# Designing a minibinder for a bacterial pyrimidine/purine nucleoside phosphorylase

The target, pyrimidine/purine nucleoside phosphorylase: MSSFPIQFTGVTVTAKANVYFDGNVVSHIVAFPDGTRKTLGLIRPGSYHFGTSAAERMEIVAGSCRVTLDREIVTNEYAAGSHFDVPAHSGFTIEVKEGITEYICSYLS

The starting binder: GLEEDEAYAKRYEEIYEIKKALGLSNEEYTKFARKFYEEFYREMKKRGVKKKGYEKLMEEILKKLLKELLAQ

Co-folded model of the target and the binder:
Amino acid sequence: MSSFPIQFTGVTVTAKANVYFDGNVVSHIVAFPDGTRKTLGLIRPGSYHFGTSAAERMEIVAGSCRVTLDREIVTNEYAAGSHFDVPAHSGFTIEVKEGITEYICSYLS
Amino acid sequence: GLEEDEAYAKRYEEIYEIKKALGLSNEEYTKFARKFYEEFYREMKKRGVKKKGYEKLMEEILKKLLKELLAQ
């Protein structure tokens, strides 16, 4: 049995990045043959607020972060291999203390 | 989401610019952003605003909240 990094095959990647917060958050859209989309992103140190239209799953691929959901007061830490879900019509604040946090964002209808 | 909705992307940037312009702490920034989205979702549901109207409603609410912030 082999272990290897998370990979997507047979997808279309949009070359123009989404760049937010003075370049501190950068992501690319990945489109799958079945019509769904995800984003792959990098977050540099700082604190950033995001609103959520659709429900989202944030999978942490590398690094760590602290996250507080808009409807909650508890802050939780997430490291590589973990995830958090955000309800639709909500939001979250993500804080990266050091290094770079890498994520996959999926949209949950 | 993080980057798909043009109205949301515009507001992420504008609220962050407000943080920088006014020197808000991370806590003040987060509180302002939470209030913005809370009011947006409440008004969106109350008025029945659909996605094509999001940008206009968001602009209205942001202007109101910014005026309130500057008036304190």

All structures and binding effects here are computed by a model rather than measured.

## Candidate 1: L2I/Y16F/R34Q

The L2I/Y16F/R34Q variant is predicted to engage the target about as strongly as the starting binder, which remains the running best. On helix 1, I2 gives up leucine's packing against target F50, F92 and Y103, while F16 still meets target F21 and Y48 without a hydroxyl. On helix 2, Q34 stays against target D70 but loses arginine's salt bridge to it and the hydrogen bonds to the target backbone at L69 and E72. These lost contacts appear dispensable.

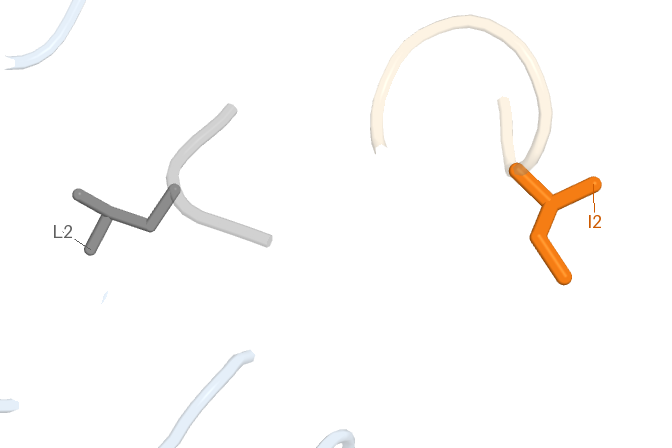
L2I, with the old binder overlaid on the new pose and no target residue near enough to draw; close-ups show old side chains in gray, new ones in orange and target residues in blue. The close-ups each come from a single predicted structure, whose polar contacts are dashed; the text follows the consensus of the predictions, so the two can differ.

## Candidate 2: K20N/R34A/K45Y

The predicted interaction between the target and the K20N/R34A/K45Y variant suffers badly, and no reliable pose emerges. Neither asparagine nor alanine can maintain the salt bridges to target D22 and D70, while the binder's K45 only grazed target H89. Since R34Q was tolerated, losing the D70 bridge alone is an unlikely explanation.

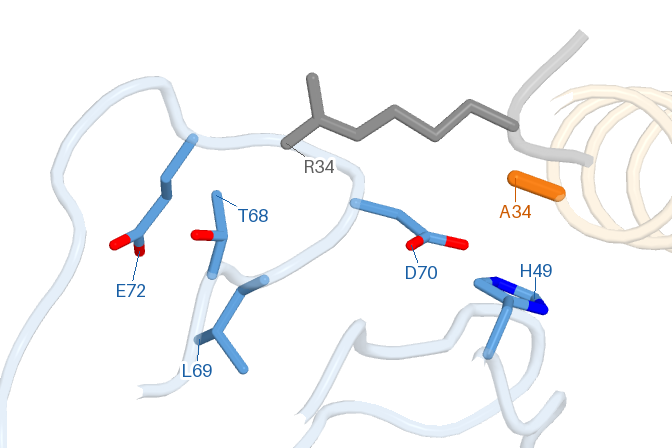
R34A near target H49, L69, D70 and E72.

## Candidate 3: E3M/Y29F/R34V

The E3M/Y29F/R34V substitutions sharply reduce predicted affinity, leaving the binder's placement uncertain. Its E3 lay against target N18, Y20 and T39, and its Y29 packed against target Y48 and H49 while hydrogen-bonding to the H49 backbone. Phenylalanine lacks the hydroxyl for such a bond, and valine lacks arginine's reach. Any of these changes could contribute.

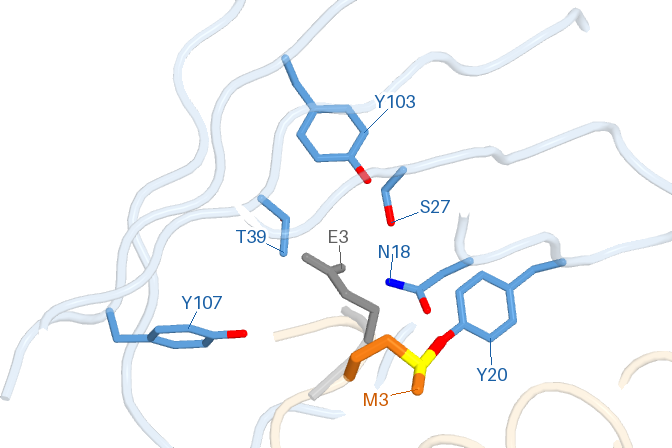
E3M near target N18, Y20 and T39.

## Candidate 4: L2M/T30H/A33D

The L2M/T30H/A33D variant is modelled to engage the target far less strongly than the running best. M2 keeps only target F50 among leucine's partners and adds a backbone hydrogen bond to Y107. H30 and D33 form new hydrogen bonds to target S47 and H49, respectively. Meanwhile, the binder's A9 and E13 lose hold of target Y20 and F21, so the gains on helix 2 may come at the expense of seating helix 1.

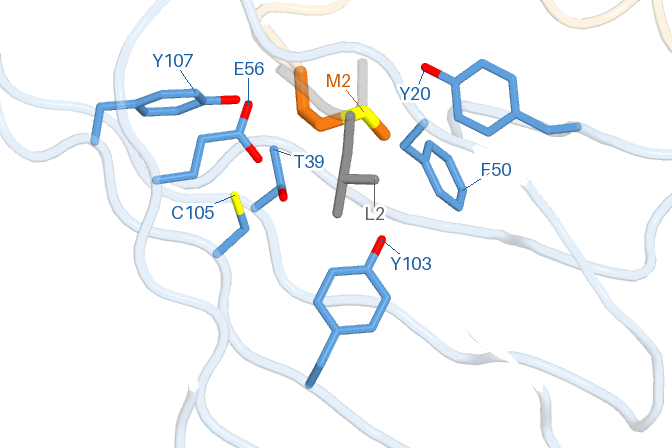
L2M near target F50, Y103 and Y107.

## Candidate 5: E4W/Y29K/Y41E

With E4W/Y29K/Y41E, the computed interaction suffers heavily, and the model cannot settle on a pose. W4 cannot form glutamate's salt bridge to target R37. Charged side chains also replace the tyrosines that covered target Y48/H49 and H89/S90, which may suit those ring-bearing surfaces poorly.

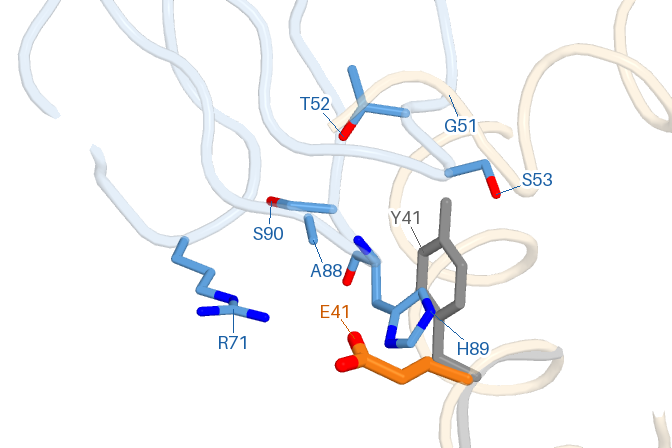
Y41E near target T52, H89 and S90, with the variant overlaid on the earlier pose.

## Candidate 6: E4M/Y12F/Y16R

The E4M/Y12F/Y16R substitutions greatly reduce expected affinity and yield no dependable pose. The binder's Y12 sat among target Y20, F21, F50 and G51, hydrogen-bonding to the G51 backbone. F12 keeps the ring but has no polar tip. R16 brings a charge to the aromatic surface of target F21 and Y48, and M4 cannot pair with target R37.

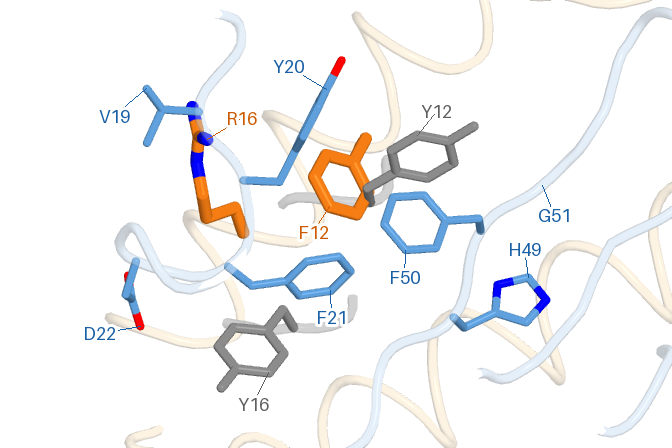
Y12F and Y16R near target Y20, F21, F50 and G51.

## Candidate 7: E4D/A9Y/Y16L

The E4D/A9Y/Y16L variant is predicted to bind much less strongly than the running best. Y9 adds packing and a hydrogen bond at target V19, but the shorter D4 loses target R37 and Y107. L16 reaches target F21 and misses Y48, suggesting that a ring spans this pair better.

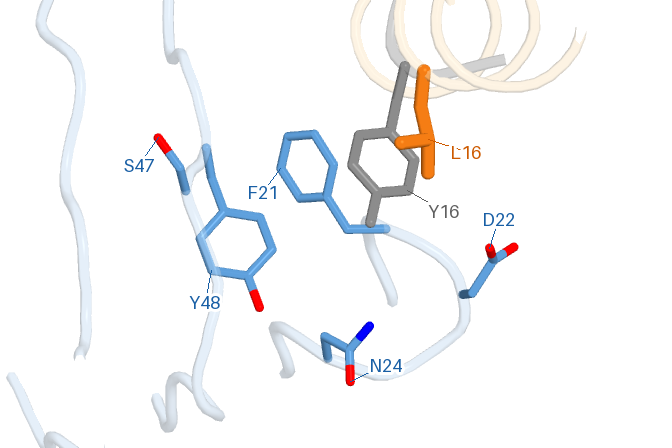
Y16L near target F21 and Y48.

## Candidate 8: Y12M/E17L/K20D

The modelled interaction suffers with Y12M/E17L/K20D. M12 retains target F21 and F50 but loses Y20 and the hydrogen bond to G51. L17 removes a negative charge near target D22, yet D20 replaces the lysine that formed a salt bridge with it. The lost polar contacts may outweigh any relief from repulsion.

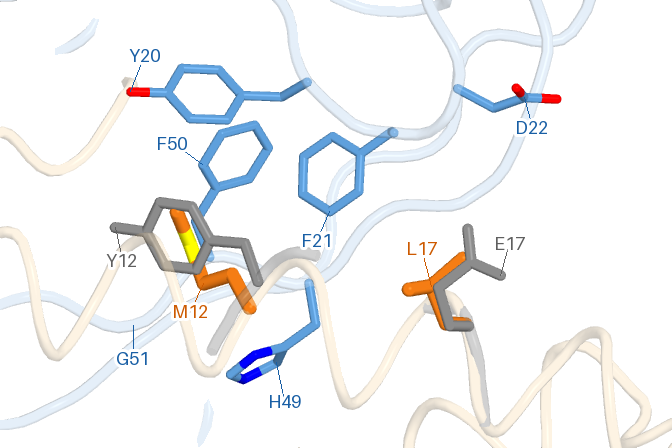
Y12M and E17L near target F21, D22, F50 and G51.

## Candidate 9: A9Q/T30I/Y41N

The A9Q/T30I/Y41N substitutions enhance predicted affinity and are carried forward as the running best. Q9 adds a hydrogen bond to target Y20, where alanine could only pack. I30 rests against target T93, which threonine merely brushed. N41 trades tyrosine's hydrogen bonds to the target backbone at T52 and S90 for one at H89. Amides suit such exposed polar groups, although the gain cannot be assigned to any single substitution.

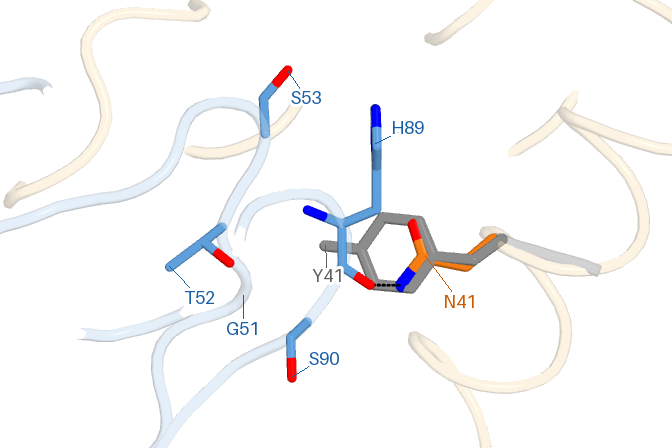
Y41N near target T52, H89 and S90.

## Candidate 10: Y12V/Y16L/N41L

The Y12V/Y16L/N41L variant is expected to engage the target far more weakly than the running best, and its pose is unresolved. All the new side chains are aliphatic, so they cannot hydrogen-bond to the target backbone at G51 or H89 as the binder's Y12 and N41 did. They also offer less surface to target F21.

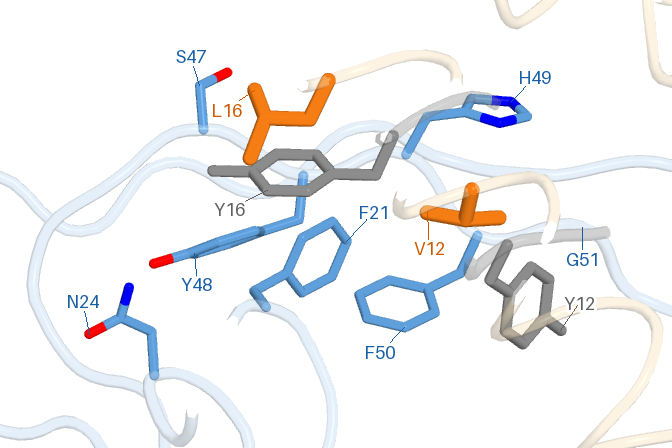
Y12V and Y16L near target F21, Y48, F50 and G51.

## Candidate 11: Y12F/K20Y/N41E

The predicted interaction suffers severely with Y12F/K20Y/N41E, again without a trustworthy pose. F12 lacks the hydroxyl available to target G51, and tyrosine cannot replace lysine's salt bridge to target D22. Unlike asparagine, E41 cannot donate a side-chain hydrogen bond near target H89. These losses may compound.

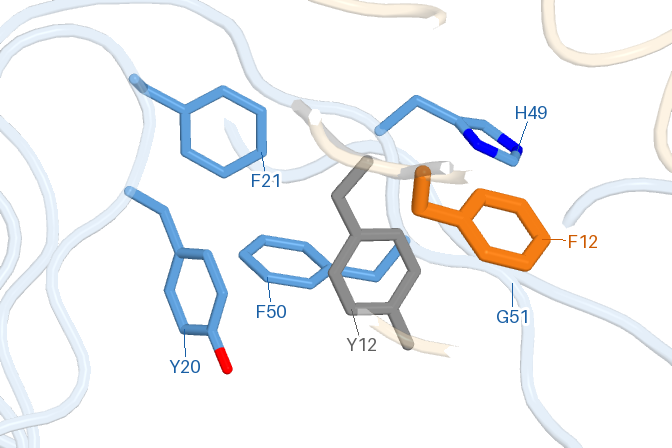
Y12F near target Y20, F21, F50 and G51, with the variant overlaid on the earlier pose.

## Candidate 12: E4D/Q9E/Y29K

The E4D/Q9E/Y29K substitutions steeply reduce computed affinity and leave the docking uncertain. In the running best, the binder's E4 only skims target Y107. Likelier causes are the charge that E9 brings beside target Y20 and the loss of the ring that lay against target Y48.

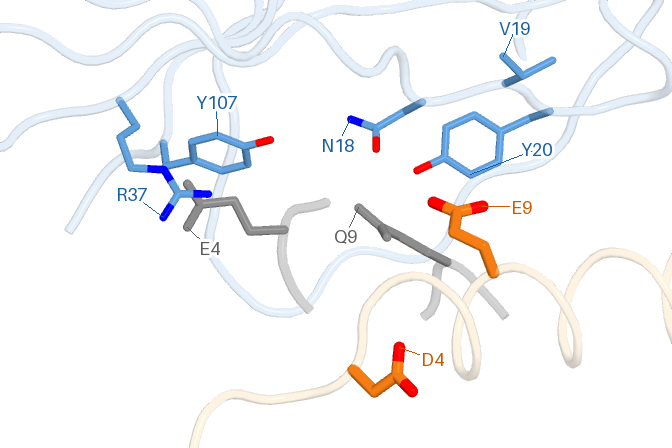
E4D and Q9E near target Y20, R37 and Y107, with the variant overlaid on the earlier pose.

## Candidate 13: E4W/E17D/Y29W

The E4W/E17D/Y29W variant is predicted to engage the target less strongly than the running best. W4 gains packing on target R37 and Y107, and D17 sits clear of target D22. W29 covers target F21 and Y48 but loses the hydrogen bond to the H49 backbone, while the binder's R34 loses its bonds to target L69 and D70. Extra aromatic surface apparently fails to compensate.

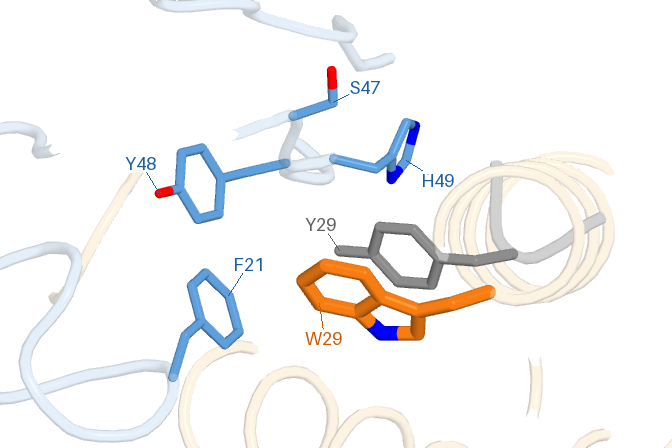
Y29W near target F21, Y48 and H49.

## Candidate 14: Y12D/E13N/N26D

The modelled interaction benefits from Y12D/E13N/N26D, making this the running best. D12 loses target Y20 but keeps F21, F50 and a hydrogen bond to the G51 backbone, so a ring is not essential here. N13 retains the hydrogen bond to the target backbone at F21 and adds one at V19, which the binder's Q9 now also reaches. D26 settles against target S47, previously only grazed, and the binder's Y16 regains target Y48. Shorter polar side chains may let helix 1 fit this strand better.

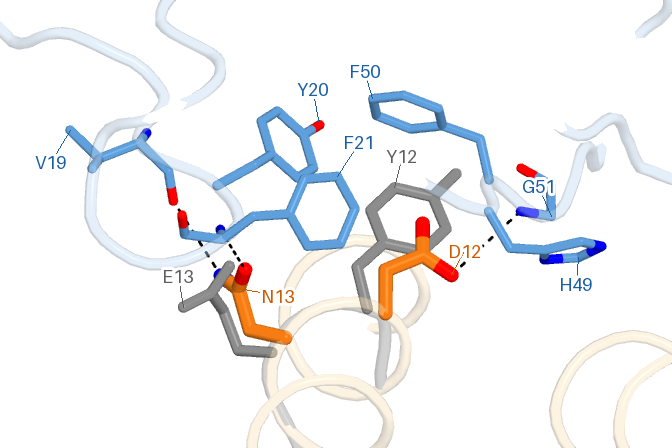
Y12D and E13N near target V19, Y20, F21, F50 and G51.

## Candidate 15: D5E/K45E/K51E

The D5E/K45E/K51E substitutions are roughly neutral for predicted affinity and are not kept. The longer E5 reaches target R37 to form a salt bridge, with no evident net benefit. Binder positions 45 and 51, on helices 2 and 3, make no lasting target contact with either charge.

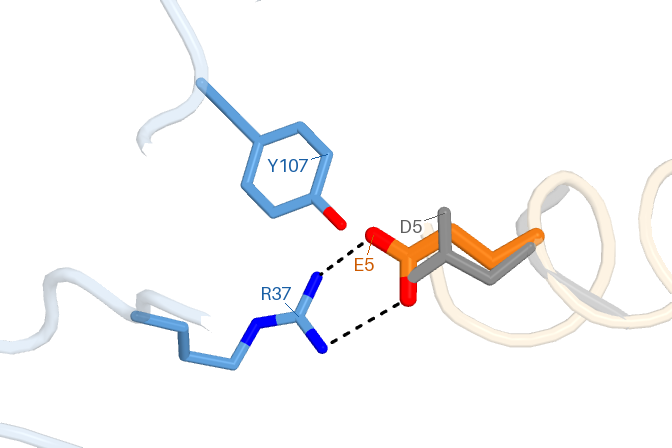
D5E near target R37 and Y107.

## Candidate 16: Y8W/I30M/Y37W

The Y8W/I30M/Y37W variant is expected to bind about as strongly as the running best, which stays in place. W8 keeps tyrosine's packing along target G51, T52 and S53 and adds a hydrogen bond to the T52 backbone. M30 touches target S47 as well as T93, and W37 still covers target H49 and G51. The binder's Q9 swaps its hydrogen bond to target V19 for bonds to N18 and Y20. These sites seem to accept extra bulk without rewarding it.

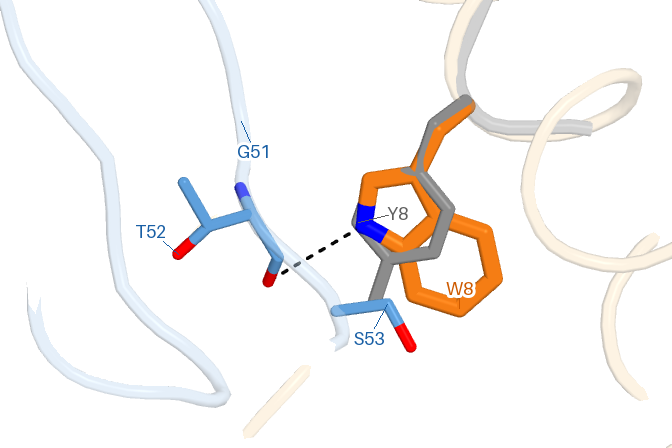
Y8W near target G51, T52 and S53.

## The overall best design

Candidate 14 is the best design, carrying A9Q/Y12D/E13N/N26D/T30I/Y41N. It is predicted to bind better than the starting binder, with a confidently modelled interface.

Its sequence: GLEEDEAYQKRDNEIYEIKKALGLSDEEYIKFARKFYEEFNREMKKRGVKKKGYEKLMEEILKKLLKELLAQ

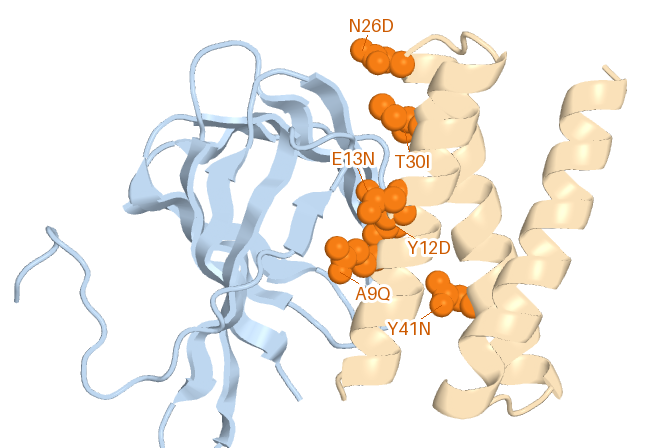
The final complex, with the target in pale blue, the binder in pale orange and substituted side chains as orange spheres.

## What this target wants from a binder

The predictions favor a binder that hydrogen-bonds to the target's exposed backbone and packs against the neighboring rings. Because substitutions were tested in groups, the preferences at individual positions are inferences.

On helix 1, they favor amides at binder positions 9 and 13, facing target V19 to F21. Position 12 does best with a side chain that can hydrogen-bond to target G51, either aspartate or tyrosine. Position 16 suits tyrosine or phenylalanine against target F21 and Y48, position 8 suits a ring along target G51 to S53, and lysine at 20 complements target D22.

On helix 2, they favor tyrosine at 29 for target Y48 and H49, a hydrophobic side chain at 30 for target T93, a ring at 37 for target H49 and G51, and asparagine at 41 for target H89. Aspartate fits at 26, beside target S47, and arginine or glutamine at 34, beside target D70.

The weaker predictions argue against nonpolar residues at binder position 12, leucine or arginine at 16, glutamate or leucine at 41, very short side chains at 34, and replacing K20 or Y29. Added bulk or an extra salt bridge at the edge of the interface does not by itself promise better predicted binding.